# An antibody Fv against a Fis family regulator

The surface this binder covers is a stretch of helices and connecting loops on a bacterial Fis family transcriptional regulator. It offers small hydroxyl side chains, exposed backbone and several positive charges to the loops of an antibody Fv.

Target sequence: MKSSNPQIGSAFDDYLEAEDLLTEANEIAIKRVIAWQLQQEITSKQMTKTSVAKAMGTSRAAVDRLLDPTNTSVTLNTLGKAASVLGKRIKIELVEG

Starting design: VH: QVQLQQSGPELVRPGASVKMSCKASGYTLADDETHWVKQRPGQALEWIGMIDASDDKITLNQKFRGKATLNVDKSSNTAYMQLSSLTSEDSAVYYCARFDVDTDYWGQGTTLTVSS VL: DIQMTQSPASLSASVGETVTITCRASENIKNSLTWYQQKQGKSPQLLVYNAKNLAEGVPSRFSGSGSGTQFSLKINSLQPEDFGGYFCQHYSSTPYTFGGGTKLEVK

A model of the two together, with the target as the first chain:
């Protein structure tokens, strides 16, 4: 096991950076799964992005953001509308960290 | 202001090909779907297909596979449809369209006459 | 492919009358239905989207109803500018088929 000889402030900064990167990686991973699932449902139902936007009552740009695996700024309301349009429901659980 | 300006009328012989254009203003075709629709005189509209230039996805009505080819020239903000092996059944008005949530934008139509 | 059966094919009415045009889908399309008006020699104009929602600028005498497989367009108190063609179209899945159309003529 390698040990580092950091100052206490430096070790704290390293910890914060690691936690930030881990948090971002988790958010991106979650969004990637949801975006992929939504895209699969759109394809299987032979829809277009515009027909999804029409059915949701939203813009094409909003659908593009929803399907962008790197855009983690989506609301539960938007996800719920998308799922409903596609005949699906969303299940969310808090699990042990 | 969103507008779709289509190319002028075409008179062609059977067996030929024709390429018609649909120039967009007020929005970027590269970020959207362009739909094409056929209407023979006194008949219902037929959906030909669409091209989504954002990911180059093309979806054609099976009836028009081998007949219609869809393209977008992003630099000129213009969509194109080519029709091949023309017959009298292809004589119609052809529309390009952009469908939005609560509004649609249609070109003025291109009249194609195929005569021997 | 989803088939759209529109009726009637032709309809004669007078200014001030109320008319109803119907479309039936061959399978459940939920609310994914659009109504268009088309004047002779012109491109289609959007009237109703999602079965019931009036498009911007459409007069309130127009209304859409229905869901699933049965849909109606109602025009209350016909005005001279309302005569022309009417079409439904679904956008549930490709291909996005149209109804056969209704020609609304002045009596």
């Amino acid at each position: 096991m390698k040990s580092s000889n950091p100052q206490i402030g430096s070790a704290f900064d390293d910890y914060l950076e690691a936690e930030d990167l881990l948090t971002e990686a988790n958010e991106i991973a979650i969004k990637r799964v949801i975006a992929w699932q939504l895209q699969q449902e759109i394809t299987s139902k032979q829809m277009t992005k515009t027909s999804v936007a029409k059915a949701m009552g939203t813009s094409r740009a909003a659908v593009d953001r929803l399907l962008d695996p790197t855009n983690t700024s989506v609301t539960l309301n938007t996800l719920g509308k998308a799922a409903s349009v596609l005949g699906k429901r969303i299940k969310i659980e808090l699990v042990e960290g | 202001q969103v507008q779709l300006q289509q190319s002028g009328p075409e008179l062609v012989r059977p067996g030929a090909s024709v390429k018609m254009s649909c120039k967009a203003s007020g929005y970027t075709l590269a970020d959207d779907e362009t739909h094409w629709v056929k209407q023979r005189p006194g008949q219902a509209l037929e959906w030909i297909g669409m091209i989504d230039a954002s990911d180059d996805k093309i979806t054609l009505n099976q009836k028009f596979r081998g007949k219609a080819t869809l393209n977008v020239d992003k630099s000129s903000n213009t969509a194109y449809m080519q029709l091949s092996s023309l017959t009298s059944e292809d004589s119609a008005v052809y529309y390009c369209a952009r469908f939005d949530v609560d509004t649609d934008y249609w070109g003025q139509g291109t009249t194609l006459t195929v005569s021997s | 492919d989803i088939q759209m059966t529109q009726s009637p094919a032709s309809l004669s009415a007078s200014v001030g009358e109320t008319v109803t045009i119907t479309c039936r889908a061959s399978e459940n399309i939920k609310n994914s239905l659009t109504w268009y008006q088309q004047k002779q020699g012109k491109s289609p104009q959007l009237l109703v989207y999602n079965a019931k929602n009036l498009a911007e600028g459409v007069p309130s005498r127009f209304s859409g109803s229905g869901s699933g497989t049965q849909f109606s367009l109602k025009i209350n108190s016909l005005q001279p500018e309302d005569f022309g063609g009417y079409f439904c179209q679904h956008y549930s899945s490709t291909p996005y088929t149209f109804g056969g159309g209704t020609k609304l003529e002045v009596k």

Numbering is sequential along each chain, not by an antibody scheme. Binder residues are marked heavy-chain or light-chain. At the start, the heavy chain faces target K49, T50 and R60, the light chain faces target Q46 and S51, and both reach target T48 and K54.

Every structure and outcome here is computed, not measured. Each mutant is compared with the parent, the best design so far, and its edits are kept only where stated.

## CDR-H2 and the light chain near target K54

Q: What does heavy-chain S54P do in CDR-H2?

A: It is expected to hurt. The serine hydrogen-bonds to target R60, whereas proline has no hydroxyl and restricts the backbone. Either could matter, but the mutant cannot be placed reliably on the target.

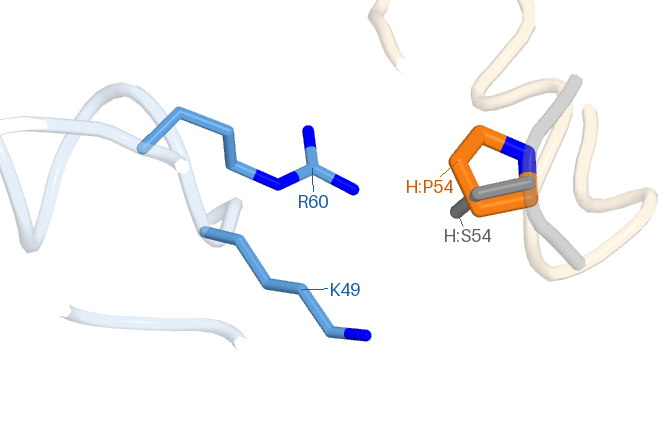
Heavy-chain S54P near target K49 and R60, with the old side chain gray, the new one orange and target residues blue. The close-ups each come from a single predicted structure, whose polar contacts are dashed; the text goes by what most predictions agree on, which may be fewer bonds.

Q: How does heavy-chain D55S fare with light-chain T34E?

A: The pair ranks worse. The CDR-H2 aspartate forms a salt bridge with target K49 that serine cannot make, while the CDR-L1 threonine only grazes target K54. The mutant's binding geometry is uncertain, and neither edit can be blamed alone.

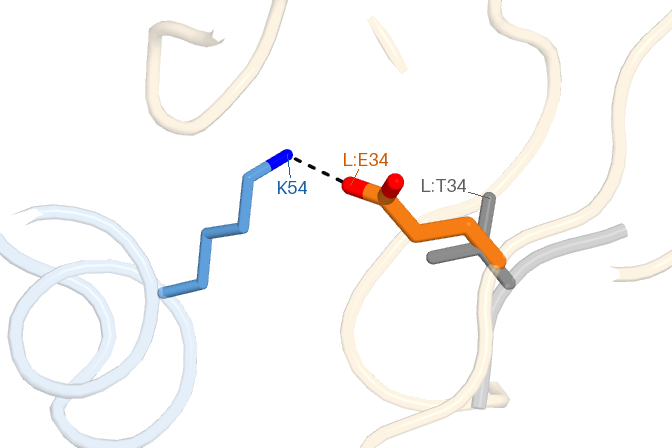
Light-chain T34E beside target K54.

Q: What follows from light-chain Y91F in CDR-L3?

A: This mutant is superior by the score and becomes the parent. Tyrosine rests against target S51 and K54, and phenylalanine keeps the K54 contact, suggesting that the hydroxyl is dispensable. Elsewhere, light-chain Y96 now packs against target S51, heavy-chain D32 pairs with target R60, and heavy-chain S54 hydrogen-bonds to target K49, although heavy-chain E33 loses its packing against target T48.

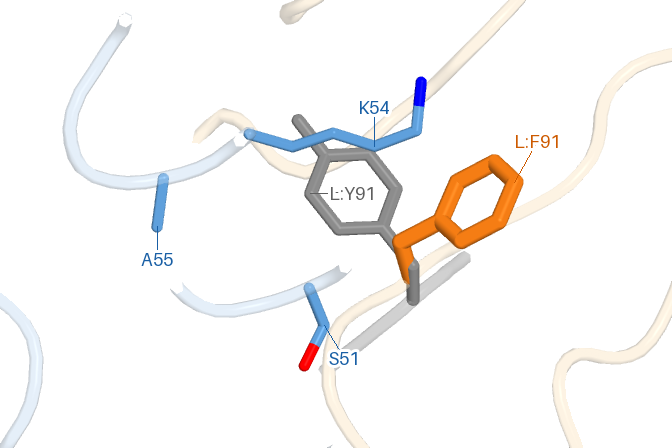
Light-chain Y91F with target S51, K54 and A55.

## In and around CDR-L3

Q: What happens when heavy-chain I58A accompanies light-chain T94K?

A: The mutant ranks far worse. The CDR-H2 isoleucine has no lasting target contact, while the CDR-L3 threonine hydrogen-bonds to the backbone of target Q46. Lysine may disturb that pairing, or alanine may leave its loop less supported, but no dependable model of the complex emerges to decide.

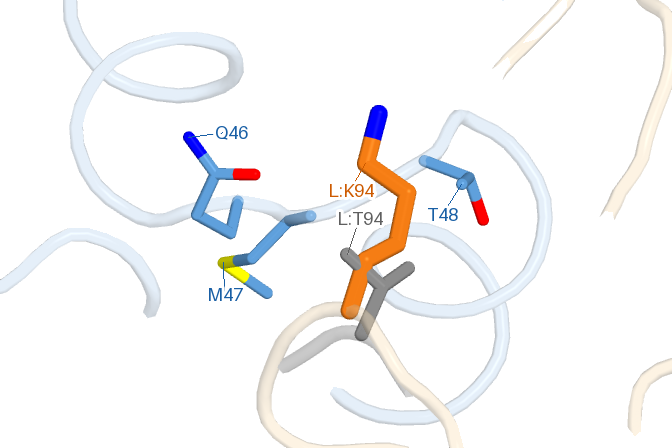
Light-chain T94K near target Q46, M47 and T48.

Q: How do heavy-chain D55Y and light-chain Y96S perform together?

A: They are predicted to be harmful. The heavy-chain edit trades a salt bridge to target K49 for packing. The light-chain edit removes a tyrosine that packs against and hydrogen-bonds to target T48 and S51, and serine keeps no steady contact. Both losses plausibly contribute.

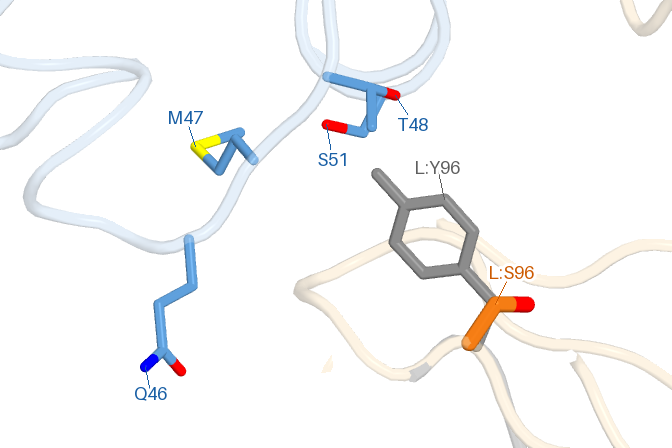
Light-chain Y96S with target Q46, M47, T48 and S51.

Q: What is the effect of light-chain S92A?

A: It is predicted to be harmless, with no gain, so the parent stays. Serine and alanine both just brush target M47, suggesting that this hydroxyl does little. Heavy-chain S54 loses its hydrogen bond to target K49 at no evident cost.

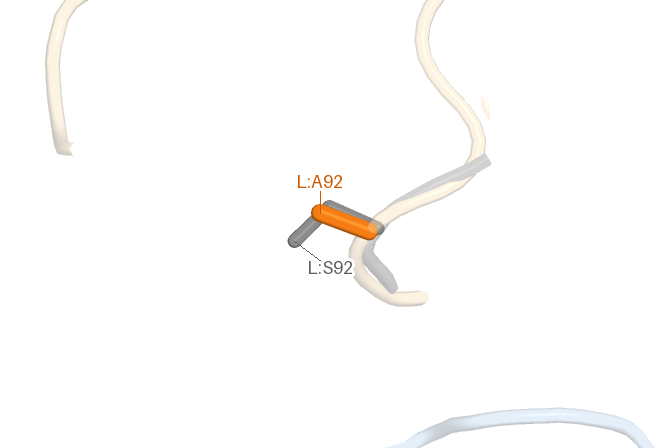
Light-chain S92A, with no target residue close enough to draw.

Q: Where does light-chain F91V rank?

A: It ranks worse than the parent. Phenylalanine lies against target K54, but the shorter valine scarcely reaches it or S51. The contacts gained elsewhere with light-chain Y91F also disappear. A ring probably covers the lysine's hydrocarbon stem better.

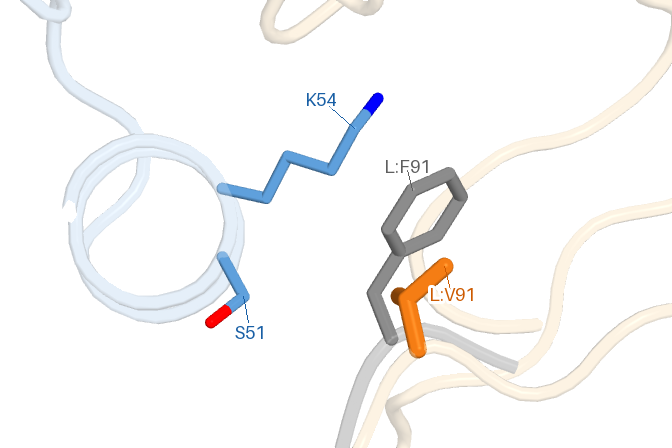
Light-chain F91V beside target S51 and K54.

Q: What about light-chain S93Q?

A: The mutant is about level with the parent and is not kept. Both side chains sit against target Q46, so the longer amide seems to add nothing.

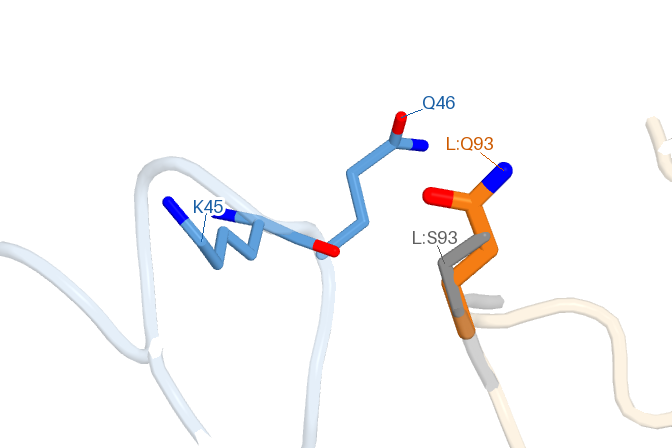
Light-chain S93Q near target K45 and Q46.

Q: How does light-chain S32M fare in neighbouring CDR-L1?

A: It is expected to make little difference and is set aside. Unlike serine, methionine packs against target S51 and A55. Light-chain K30 also gains a hydrogen bond to the backbone of target V85, while heavy-chain S54 loses its bond to target K49. Added contact need not improve a prediction.

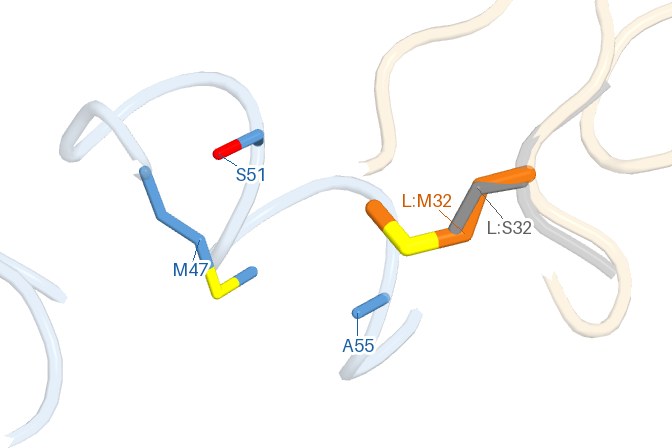
Light-chain S32M with target M47, S51 and A55.

## The heavy-chain loops

Q: What does heavy-chain F99L do in CDR-H3?

A: The mutant is inferior by the score. Phenylalanine only skims target T50 and K54, and leucine skims T50. However, heavy-chain E33 loses hydrogen bonds to target T48 and the K49 backbone, and heavy-chain D32 loses its salt bridge to target R60. The ring may help position CDR-H1.

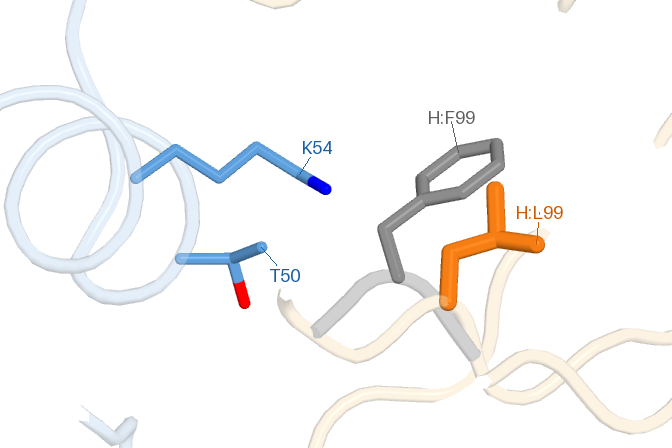
Heavy-chain F99L near target T50 and K54.

Q: What comes of heavy-chain D32E in CDR-H1?

A: It is expected to help, and this mutant becomes the parent. The contacts do not explain why. Aspartate forms a salt bridge with target R60, which the longer glutamate hardly meets. Heavy-chain E33 also loses its bridge to that arginine, and heavy-chain S54 its hydrogen bond to target K49.

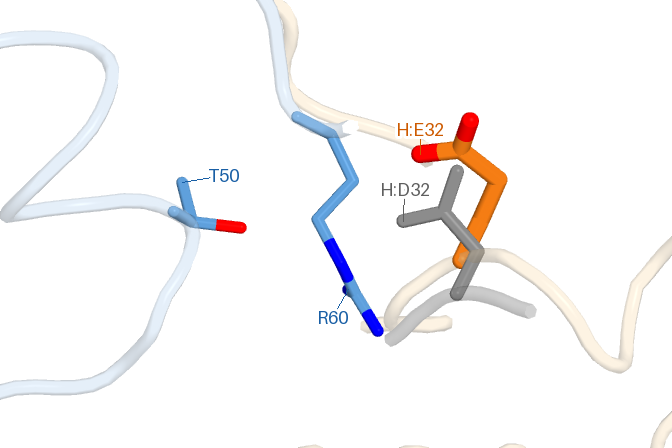
Heavy-chain D32E with target T50 and R60.

Q: How does heavy-chain D31E combine with heavy-chain D55L?

A: Together they are expected to hurt. In CDR-H1, either acid makes only glancing contact around target R60 and D64. In CDR-H2, leucine packs against target K49, which the aspartate only brushes in this parent. Salt bridges form elsewhere, but heavy-chain S54 loses its hydrogen bond to target R60. Removing a negative charge beside a lysine may be the cost, though neither edit is isolated.

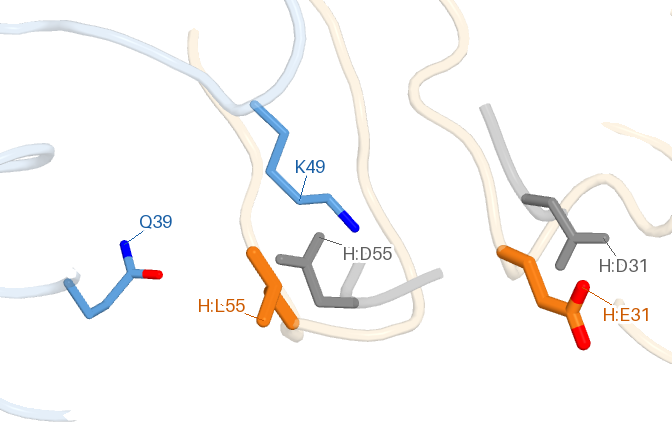
Heavy-chain D31E and D55L with target Q39 and K49.

Q: What is the outcome of heavy-chain D100I in CDR-H3?

A: It is predicted to be very harmful. The aspartate hydrogen-bonds to target K54 through its own backbone, and the mutant has no trustworthy docked arrangement. A branched, nonpolar side chain may distort the loop, and it also removes a charge suited to this basic patch.

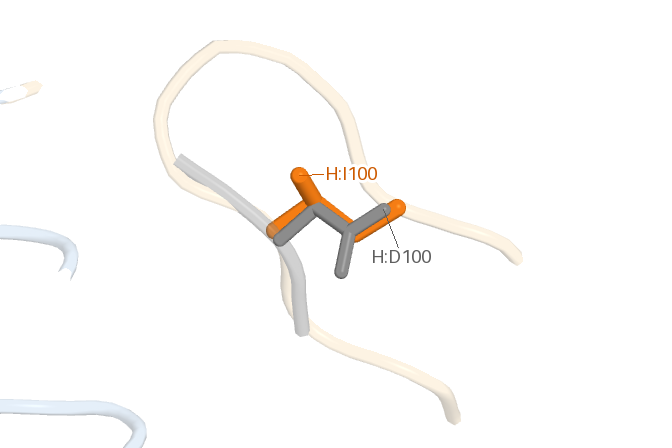
Heavy-chain D100I, with no target residue near enough to show.

## CDR-L3 and its heavy-chain partners

Q: What does light-chain S92T change?

A: It is predicted to be neutral and is not carried forward. Threonine, like serine, lies at the fringe of target M47 and S51. Together with the alanine result, this suggests a position tolerant of small side chains.

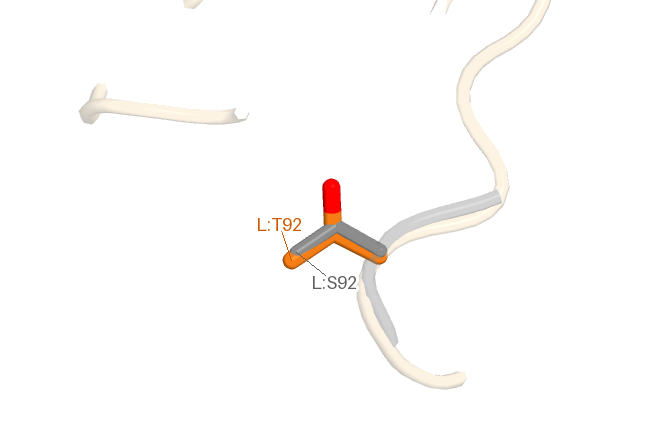
Light-chain S92T, with no target residue within drawing range.

Q: How do light-chain T94W and Y96F fare as a pair?

A: They rank better, and both enter the parent. Tryptophan preserves the backbone pairing with target Q46 and adds packing against Q46 and M47. Phenylalanine gives up tyrosine's hydrogen bonds but still covers target T48 and S51, while heavy-chain E33 regains its salt bridge to target R60. Broader packing may outweigh the lost bonds, but the credit cannot be divided.

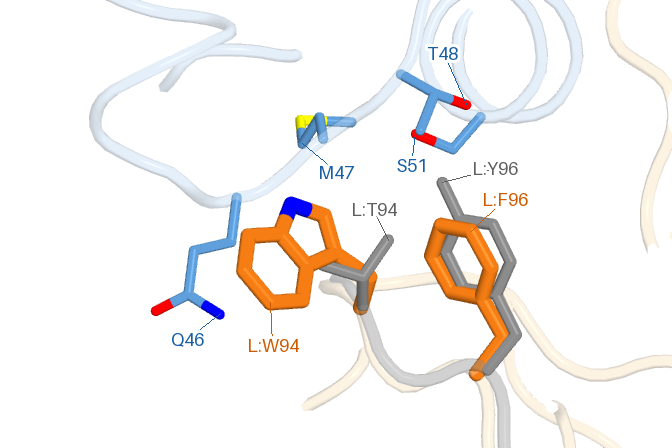
Light-chain T94W and Y96F with target Q46, M47, T48 and S51.

Q: What happens with heavy-chain D52E plus light-chain F96S?

A: This mutant is far inferior by the score. In the parent, the CDR-H2 aspartate forms a salt bridge with target R60, and the phenylalanine covers target T48 and S51. A longer acid may fit poorly, and serine cannot fill a ring's space, but the modelled complex is too uncertain to show either effect.

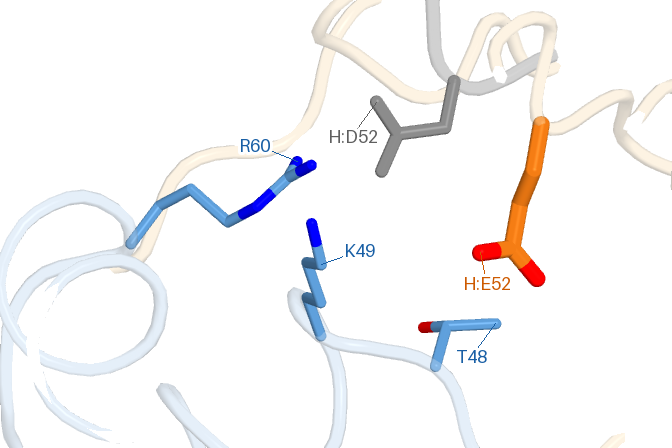
Heavy-chain D52E near target T48, K49 and R60.

Q: Where does heavy-chain V101T with light-chain F91P rank?

A: It ranks worse. The CDR-H3 valine nestles against target K54, G57 and T58. Threonine loses the T58 packing but hydrogen-bonds to the backbone of target A53 and T58. Proline still meets target K54, and light-chain S92 gains a backbone hydrogen bond to target S51. These contacts do not readily explain the decline, though losing the aromatic ring would fit the light-chain F91V result.

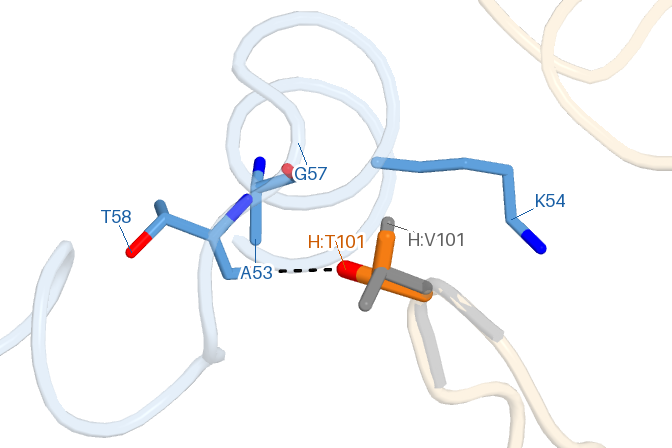
Heavy-chain V101T with target A53, K54, G57 and T58.

## The whole interface

The best design overall carries heavy-chain D32E and light-chain Y91F, T94W and Y96F. It ranks far better than the start, and its interface is predicted with confidence.

Final design: VH: QVQLQQSGPELVRPGASVKMSCKASGYTLADEETHWVKQRPGQALEWIGMIDASDDKITLNQKFRGKATLNVDKSSNTAYMQLSSLTSEDSAVYYCARFDVDTDYWGQGTTLTVSS VL: DIQMTQSPASLSASVGETVTITCRASENIKNSLTWYQQKQGKSPQLLVYNAKNLAEGVPSRFSGSGSGTQFSLKINSLQPEDFGGYFCQHFSSWPFTFGGGTKLEVK

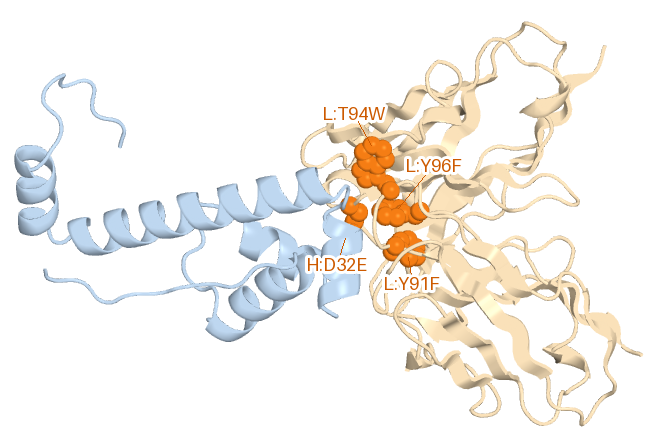
The final complex, with the target pale blue, the binder pale orange and side chains that differ from the start as orange spheres.

The predictions favor acids facing the target's positive charges: heavy-chain E33 and D52 at target R60, heavy-chain D55 at target K49, and heavy-chain D104 at target K54. Heavy-chain E33 also hydrogen-bonds along target T48 to T50, and heavy-chain S54 offers a hydroxyl to target R60. Glutamate is preferred to aspartate at heavy-chain position 32, for unclear reasons.

In CDR-L3, they favor aromatic packing: light-chain F91 against target K54 and, tested as a pair, light-chain W94 against target Q46 and M47 with light-chain F96 against target T48 and S51. Light-chain positions 32, 92 and 93 tolerate the edits tried without benefit.

The predictions argue against replacing the rings at light-chain position 91 or heavy-chain position 99 with smaller aliphatic residues, and against heavy-chain S54P and D100I. On the weaker evidence of paired edits, they also favor keeping heavy-chain D52 and D55 and avoiding lysine at light-chain position 94 and serine at light-chain position 96.